Scientist: A leucine on one of the target's helices sits against several side chains of the nanobody's CDR3 loop. The target is a bacterial PTS EIIB type-3 domain-containing protein.

The target sequence is: MKKIFLFCDAGMSTSLLVSKMLEVVNKHNLDIHIEANPCIKAQALIQDQKPDCVLLGPQVRFMLGKMEDICKPLNIPVDAIDSVAYGAMDGEKVLKSAIRMIKKSQAK

The starting nanobody is: QLQLVESGGGLVQAGGSMRLSCAASGSISGYIMGWHRQAPGKQRELVAAINSYGAGYDDSVKGRFTISRDNTKNTVYLQMNSLKVEDTAVYYCARIDVNGGAKYYWGQGTQVTVSS

How do they meet, numbering each chain sequentially rather than by an antibody scheme?

Colleague: Every structure and change in binding here is a computed prediction, not an observation. That leucine is target Leu22, touched by binder Ile96, Val98 and Ala102. CDR3 also reaches target Glu23, Val25, Asn26 and His33. CDR2 gathers around target Ser15 and extends to Asn37, Pro38 and Lys41, while the binder's framework Leu46 rests on target Leu16, Ser19 and Lys20.

Scientist: How would you classify G56L with Y57M: enhancing, neutral or detrimental for affinity?

Colleague: Strongly detrimental, by prediction. In CDR2, Gly56 hydrogen-bonds through its backbone to target Ser15, and Tyr57 grazes target Leu16. The variant has no reliable bound arrangement, and this pair alone cannot show which edit is responsible.

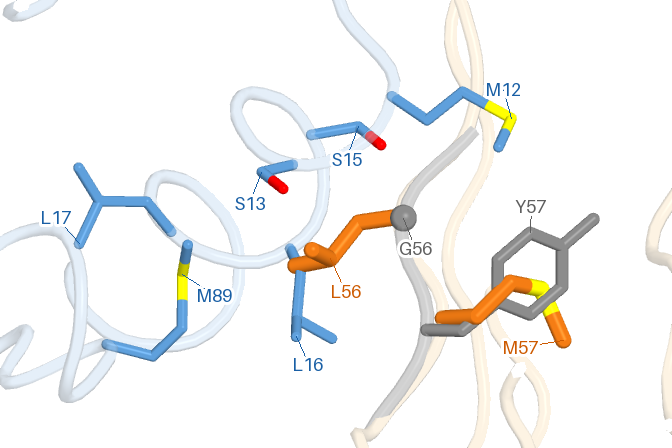
G56L and Y57M are laid onto the earlier pose near target Ser15 and Leu16, with old side chains gray, new ones orange and target residues blue. The close-ups each come from a single predicted structure, whose polar contacts are dashed; the description keeps to bonds found in a majority of the models.

Scientist: How does G56A affect recognition of the target?

Colleague: Predicted recognition suffers badly. Where glycine brings its backbone up to target Ser15, alanine leaves the nanobody without a convincing placement. Perhaps even a methyl group is too large here, or the backbone needs a shape that favors glycine.

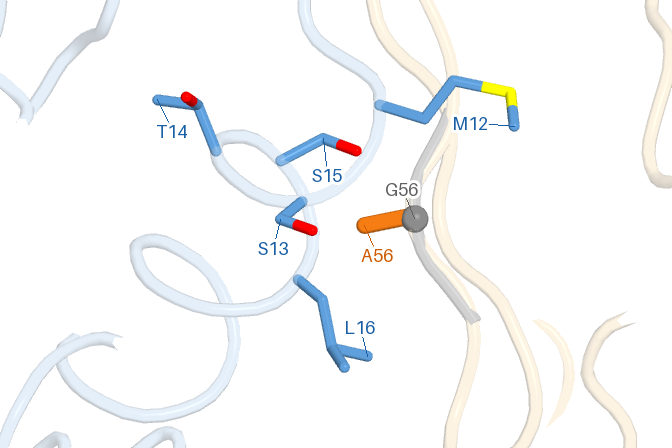
G56A is laid onto the earlier pose near target Ser13, Ser15 and Leu16.

Scientist: What happens to binding in the Y104F variant?

Colleague: It is predicted to go up, and the edit is carried forward. In CDR3, Tyr104 lies against target Glu23 and Asn26 and hydrogen-bonds to the Glu23 backbone. Phenylalanine gives up that bond, keeps both neighbors and adds target Leu22. Binder His36 gains a hydrogen bond to target Glu23, and binder Ile96 meets target Ser19. Losing the hydroxyl may let the ring settle more snugly against the helix.

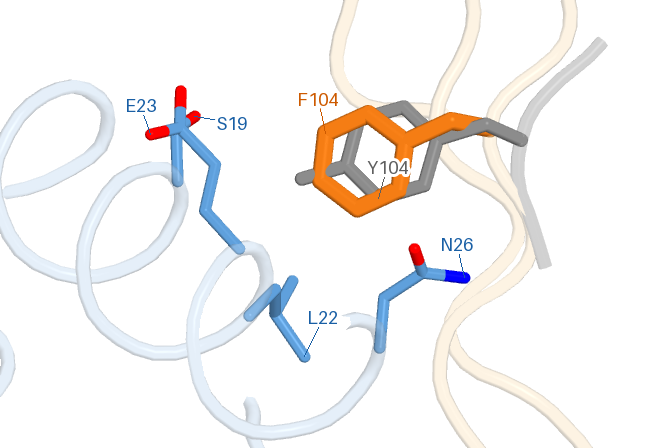
Y104F is shown with target Ser19, Leu22, Glu23 and Asn26.

Scientist: Is S52R enhancing, neutral or detrimental?

Colleague: Neutral in the prediction, so it is not kept. Ser52 in CDR2 has no steady target contact. Arginine puts a positive charge near target Lys41, an unfavorable pairing in principle, though with no evident cost here.

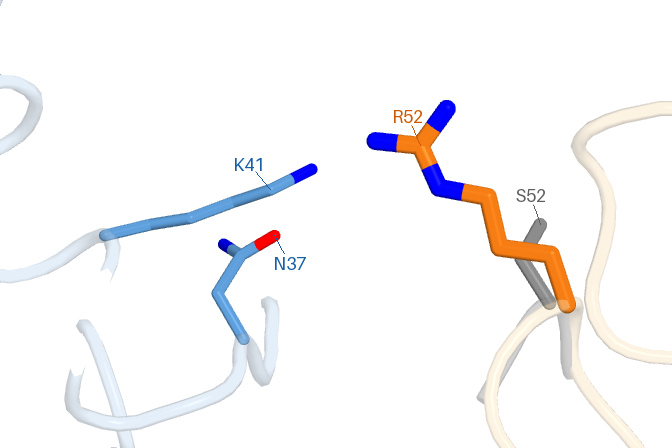
S52R is shown with target Asn37 and Lys41.

Scientist: Can you help me understand what N99Y does to recognition?

Colleague: It is expected to suffer greatly. In the best design so far, Asn99 of CDR3 only brushes target His33, yet tyrosine leaves no dependable pose. The loop may not accommodate a large ring there, but that faint contact explains little.

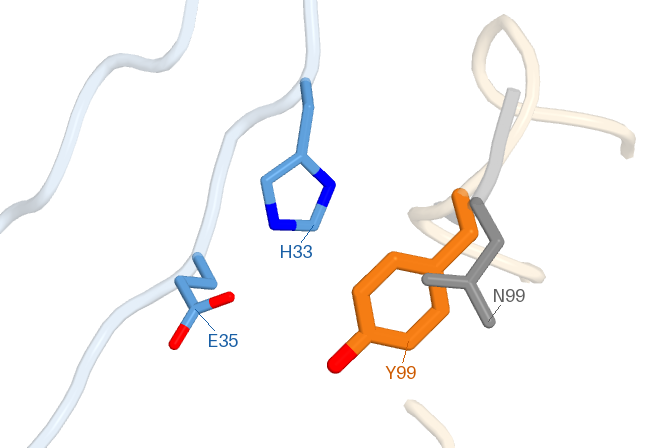
N99Y is shown with target His33 and Glu35.

Scientist: What happens to binding with G56D?

Colleague: Computed binding falls sharply. Aspartate adds bulk and charge where the binder's backbone meets target Ser15, and no trustworthy pose emerges. Since uncharged alanine also fares badly, losing glycine is the likelier problem.

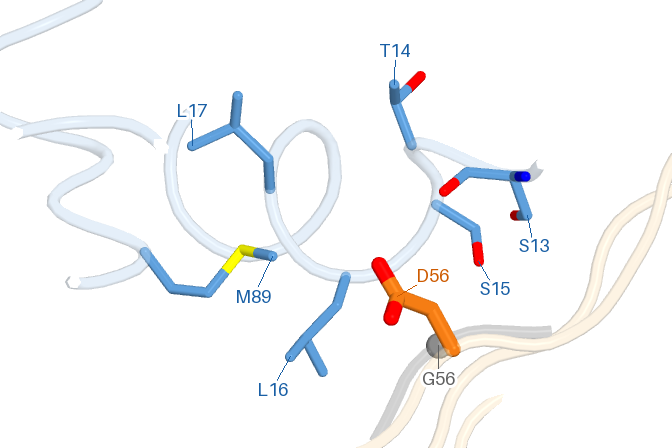
G56D is shown with target Ser13, Thr14, Ser15 and Leu16.

Scientist: How would you classify Y57M alone?

Colleague: Neutral for predicted affinity, so Tyr57 stays. Either side chain just skims target Leu16, which points to G56L as the damaging half of the earlier pair. Binder Gly56 also loses its hydrogen bond to target Ser15 without penalty, suggesting that glycine matters more for its size or flexibility than for that bond.

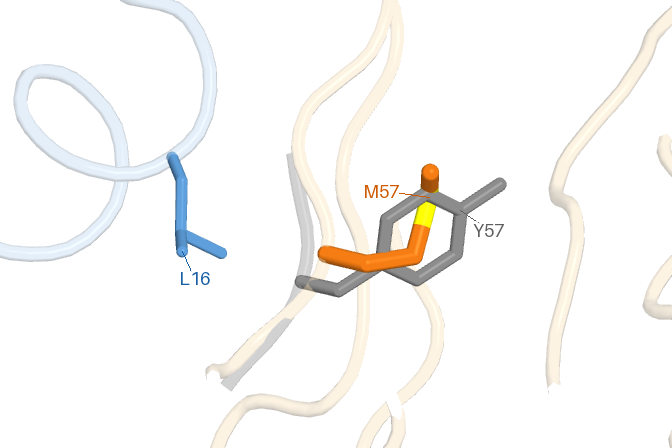
Y57M is shown with target Leu16.

Scientist: What does V98P do to recognition?

Colleague: Modelled recognition improves, and proline joins Phe104 in the best design so far. Both valine and proline at this CDR3 position touch target Leu22 and His33, but a backbone hydrogen bond to His33 gives way to one with the target Ile34 backbone. The backbone of binder Gly101 also gains bonds to target Asn26 and Leu30. The loop may sit more favorably along the target's strand.

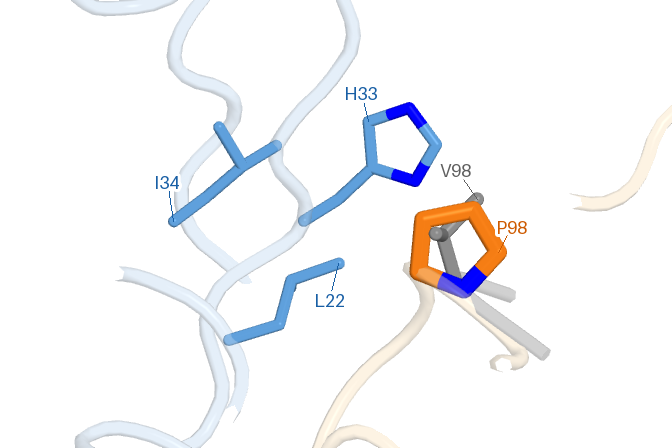
V98P is shown with target Leu22, His33 and Ile34.

Scientist: Where does binding go with P98N?

Colleague: It is predicted to stay put, and proline remains. Asparagine keeps the target Leu22 contact and hydrogen-bonds to the target Ile34 backbone, while its own backbone bonds to target His33. Binder Tyr53 gains a bond to target Asn37, but binder Asn99 loses one to His33 and both new Gly101 bonds disappear. Neither those bonds nor proline's rigidity seems essential.

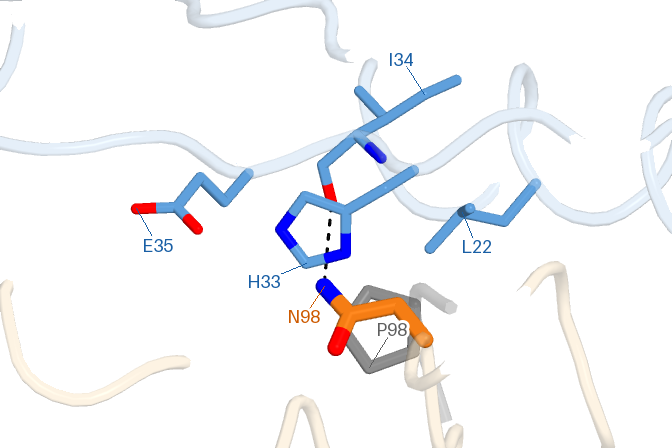
P98N is shown with target Leu22, His33, Ile34 and Glu35.

Scientist: Is F104L enhancing, neutral or detrimental?

Colleague: Highly detrimental to predicted affinity. Binder Phe104 spans target Leu22, Glu23 and Asn26, whereas leucine reaches only Asn26, and binder Gly101 loses its bond to that residue. Being hydrophobic appears insufficient without the breadth of an aromatic ring.

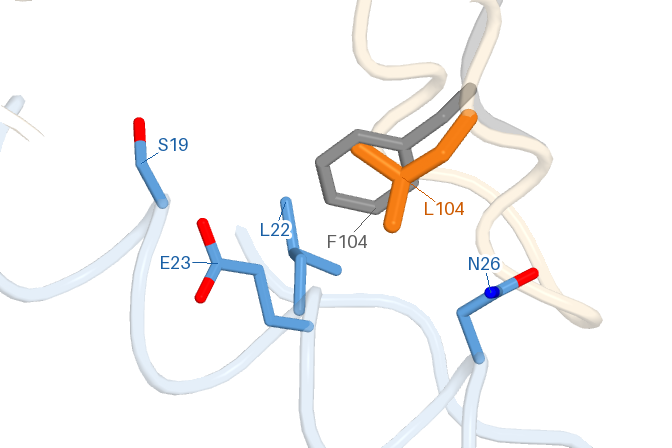
F104L is shown with target Ser19, Leu22, Glu23 and Asn26.

Scientist: How does recognition respond to P98T together with A102Q?

Colleague: It suffers severely in the prediction. Binder Pro98 contacts target Leu22, His33 and Ile34, while Ala102, also in CDR3, nestles against target Leu22, Val25 and Asn26. The variant cannot be placed reliably. Glutamine may be too large for alanine's niche, but the two effects cannot be separated.

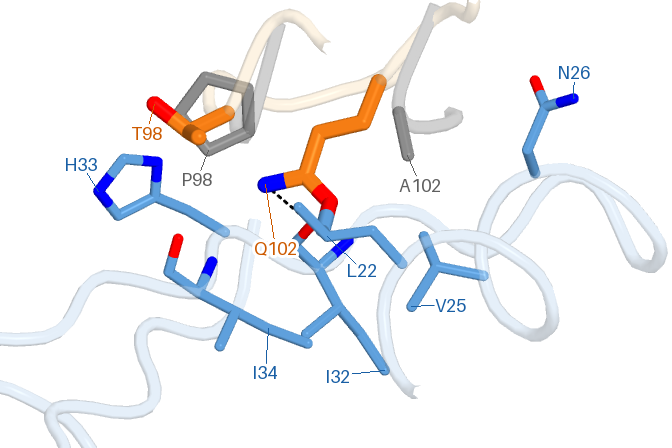
P98T and A102Q are shown with target Leu22, Val25, Asn26 and His33.

Scientist: What happens to binding in the Y53A variant?

Colleague: It is expected to go down. Tyr53 in CDR2 lies across target Asn37, Pro38 and Lys41 and hydrogen-bonds to the lysine. Alanine touches only target Ala36, probably a poor exchange for the ring's surface and hydroxyl.

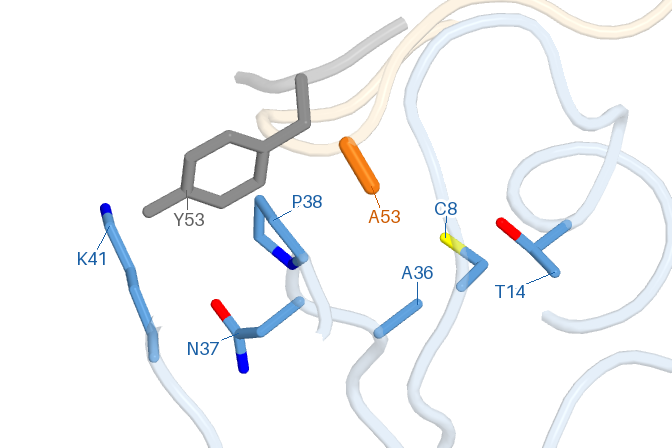
Y53A is shown with target Ala36, Asn37, Pro38 and Lys41.

Scientist: Which class does P98S fall into?

Colleague: Neutral, as computed, so proline stays. Like asparagine, serine touches target Leu22 and forms hydrogen bonds with target His33 and Ile34. Binder Tyr53 gains a bond to target Asn37 as binder Gly101 loses one to target Asn26. A small polar side chain can apparently stand in for proline by engaging the strand's backbone.

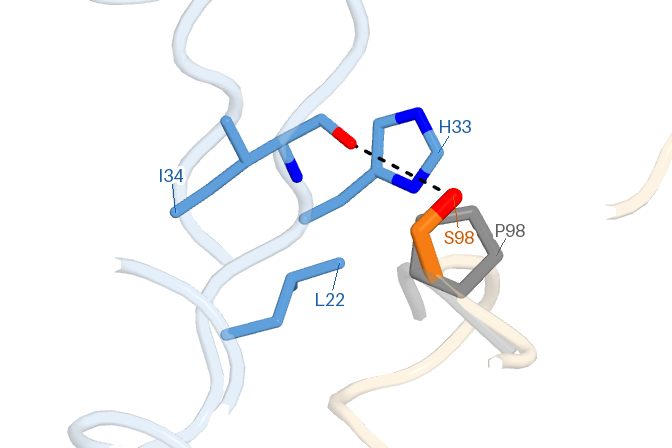
P98S is shown with target Leu22, His33 and Ile34.

Scientist: I wonder how G56W affects recognition.

Colleague: Predicted recognition is far poorer. The largest side chain replaces the glycine beside target Ser15, and no credible complex results. That fits the idea that this part of CDR2 has no room for a side chain.

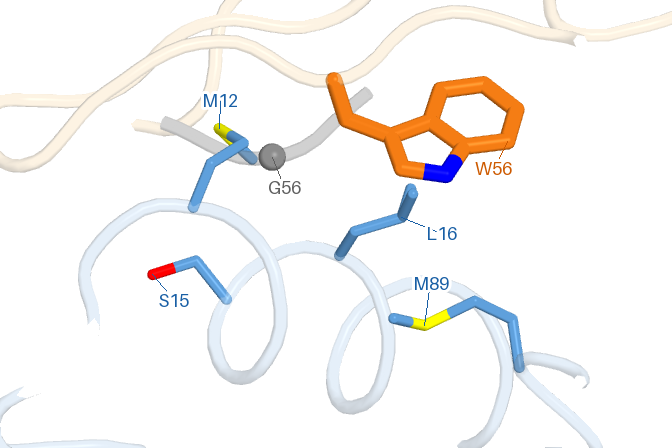
G56W is shown with target Met12, Ser15, Leu16 and Met89.

Scientist: What becomes of binding with A102I?

Colleague: Modelled binding goes down. Alanine fits against target Leu22, Val25 and Asn26, with a backbone hydrogen bond to Asn26, while isoleucine merely grazes Asn26. Binder Phe104 loses its Asn26 contact, and binder Gly101 its bond to target Leu30. New contacts, from binder Asn99 to target Met1 and binder Gly100 to target Ile32, do not compensate. The branched side chain probably pushes the loop off the helix.

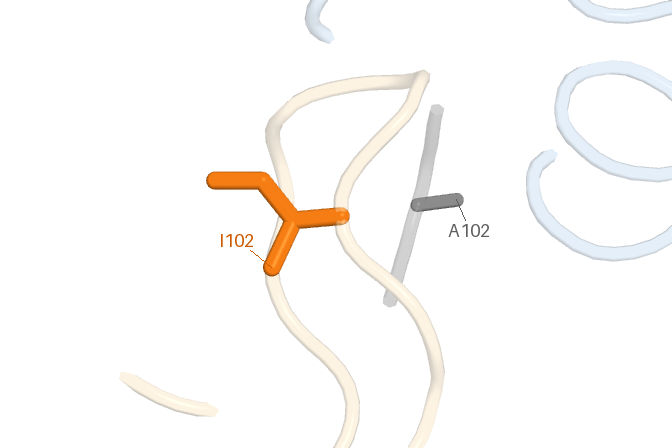
A102I is shown with the old binder laid onto the new pose and no target residue close enough to draw.

Scientist: How would you classify N99R with A102S?

Colleague: Strongly detrimental to computed affinity. Binder Asn99 hydrogen-bonds to target His33, and arginine still engages that residue through packing and a backbone bond. Serine, however, reduces alanine's contacts to a light touch on target Asn26, and binder Gly101 loses its bonds to target Asn26 and Leu30. The losses cluster around position 102, though neither edit is isolated.

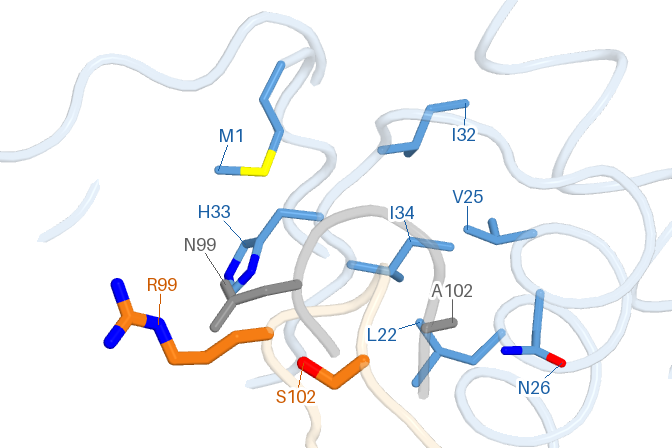
N99R and A102S are shown with target Leu22, Val25, Asn26 and His33.

Scientist: What is the effect of N99S on recognition?

Colleague: It looks essentially the same in the prediction, so Asn99 stays. Serine preserves the hydrogen bond to target His33, although binder Gly101 loses its bond to target Leu30. A small polar residue seems sufficient here.

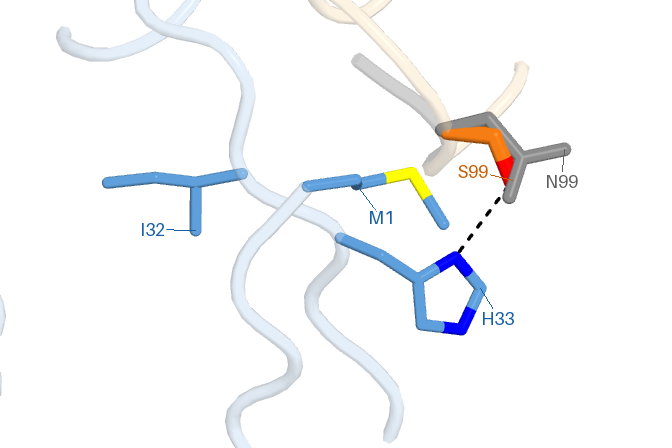
N99S is shown with target Met1, Ile32 and His33.

Scientist: What happens to binding with I50Q and P98Y together?

Colleague: It is predicted to go up, and both edits are carried forward. At position 50 in CDR2, isoleucine and glutamine alike hardly reach target Ser15. Tyr98 keeps target Leu22 and His33, adds Glu35, and makes its backbone bond to His33 instead of Ile34. Binder Gly101 gains a backbone bond with target Ile32 while losing the one to target Asn26. The binder's own Ile32 leaves target Val18, and its Asn99 stops bonding to His33. The ring's wider coverage of the strand is a plausible cause, but neither edit can be credited alone.

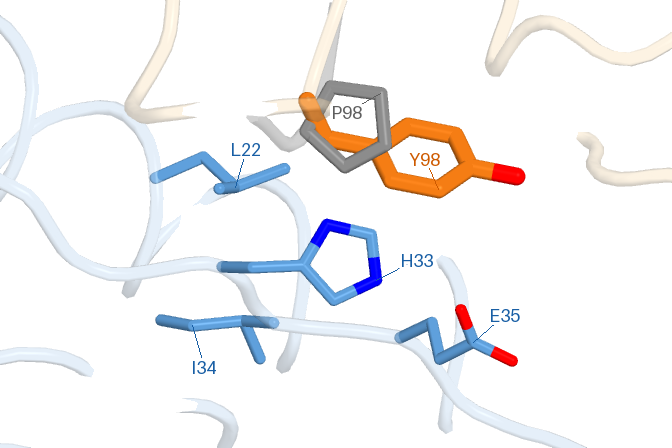
P98Y is shown with target Leu22, His33, Ile34 and Glu35.

Scientist: Is Y53D enhancing, neutral or detrimental?

Colleague: Very detrimental, by prediction. Of tyrosine's contacts with target Asn37, Pro38 and Lys41, aspartate retains only Pro38, and binder Gly101 loses its bond to target Ile32. No salt bridge to Lys41 appears. As with alanine, the short side chain seems unable to replace the ring's reach.

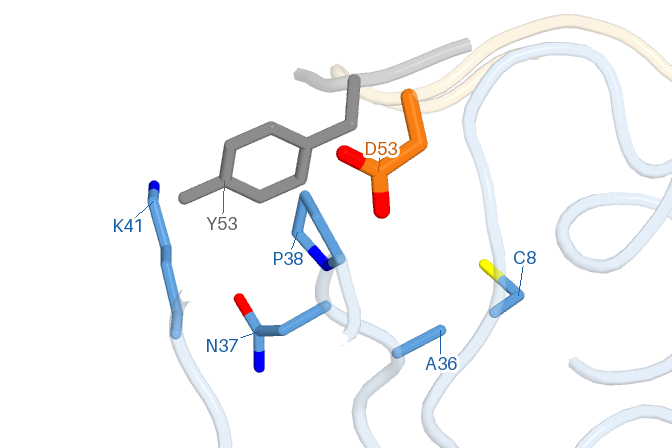
Y53D is shown with target Ala36, Asn37, Pro38 and Lys41.

Scientist: Which design is best overall?

Colleague: The one carrying I50Q, V98Y and Y104F relative to the start. It is predicted to bind far better than the starting nanobody, with a confidently modelled interface.

Its sequence is: QLQLVESGGGLVQAGGSMRLSCAASGSISGYIMGWHRQAPGKQRELVAAQNSYGAGYDDSVKGRFTISRDNTKNTVYLQMNSLKVEDTAVYYCARIDYNGGAKFYWGQGTQVTVSS

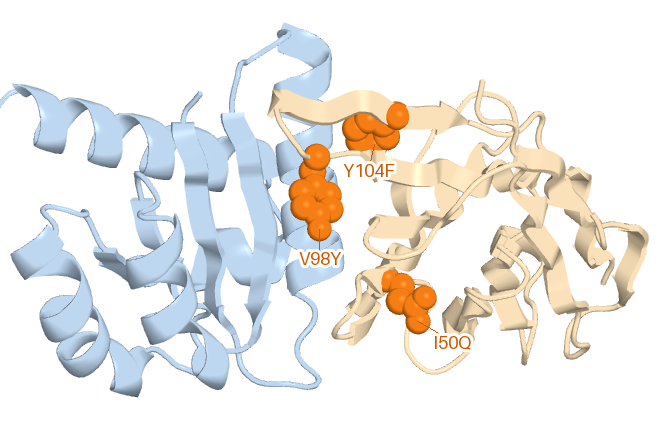
The whole final complex has the target in pale blue and the binder in pale orange, with side chains that differ from the start as orange spheres.

Scientist: So what does this target want from a binder?

Colleague: The predictions favor a CDR3 fitted closely around target Leu22, through binder Ile96, Tyr98, Ala102 and Phe104. Position 104 does best with phenylalanine, ahead of tyrosine and far ahead of leucine. Position 102 favors alanine, as every variant replacing it fares worse, though only isoleucine is seen alone. Position 98 is more permissive: proline beats valine, asparagine and serine match proline, and tyrosine does best when accompanied by Gln50. Small polar residues suit position 99.

In CDR2, they favor glycine at 56, beside target Ser15, and tyrosine at 53, across target Asn37, Pro38 and Lys41. Binder Ala49 and Asn51 also meet Ser15, while the framework contributes Leu46 against target Leu16 and Lys20, and His36 bonded to target Glu23. The predictions argue against adding a side chain at binder position 56, removing the ring at 53 or 104, and putting bulk at 99 or 102.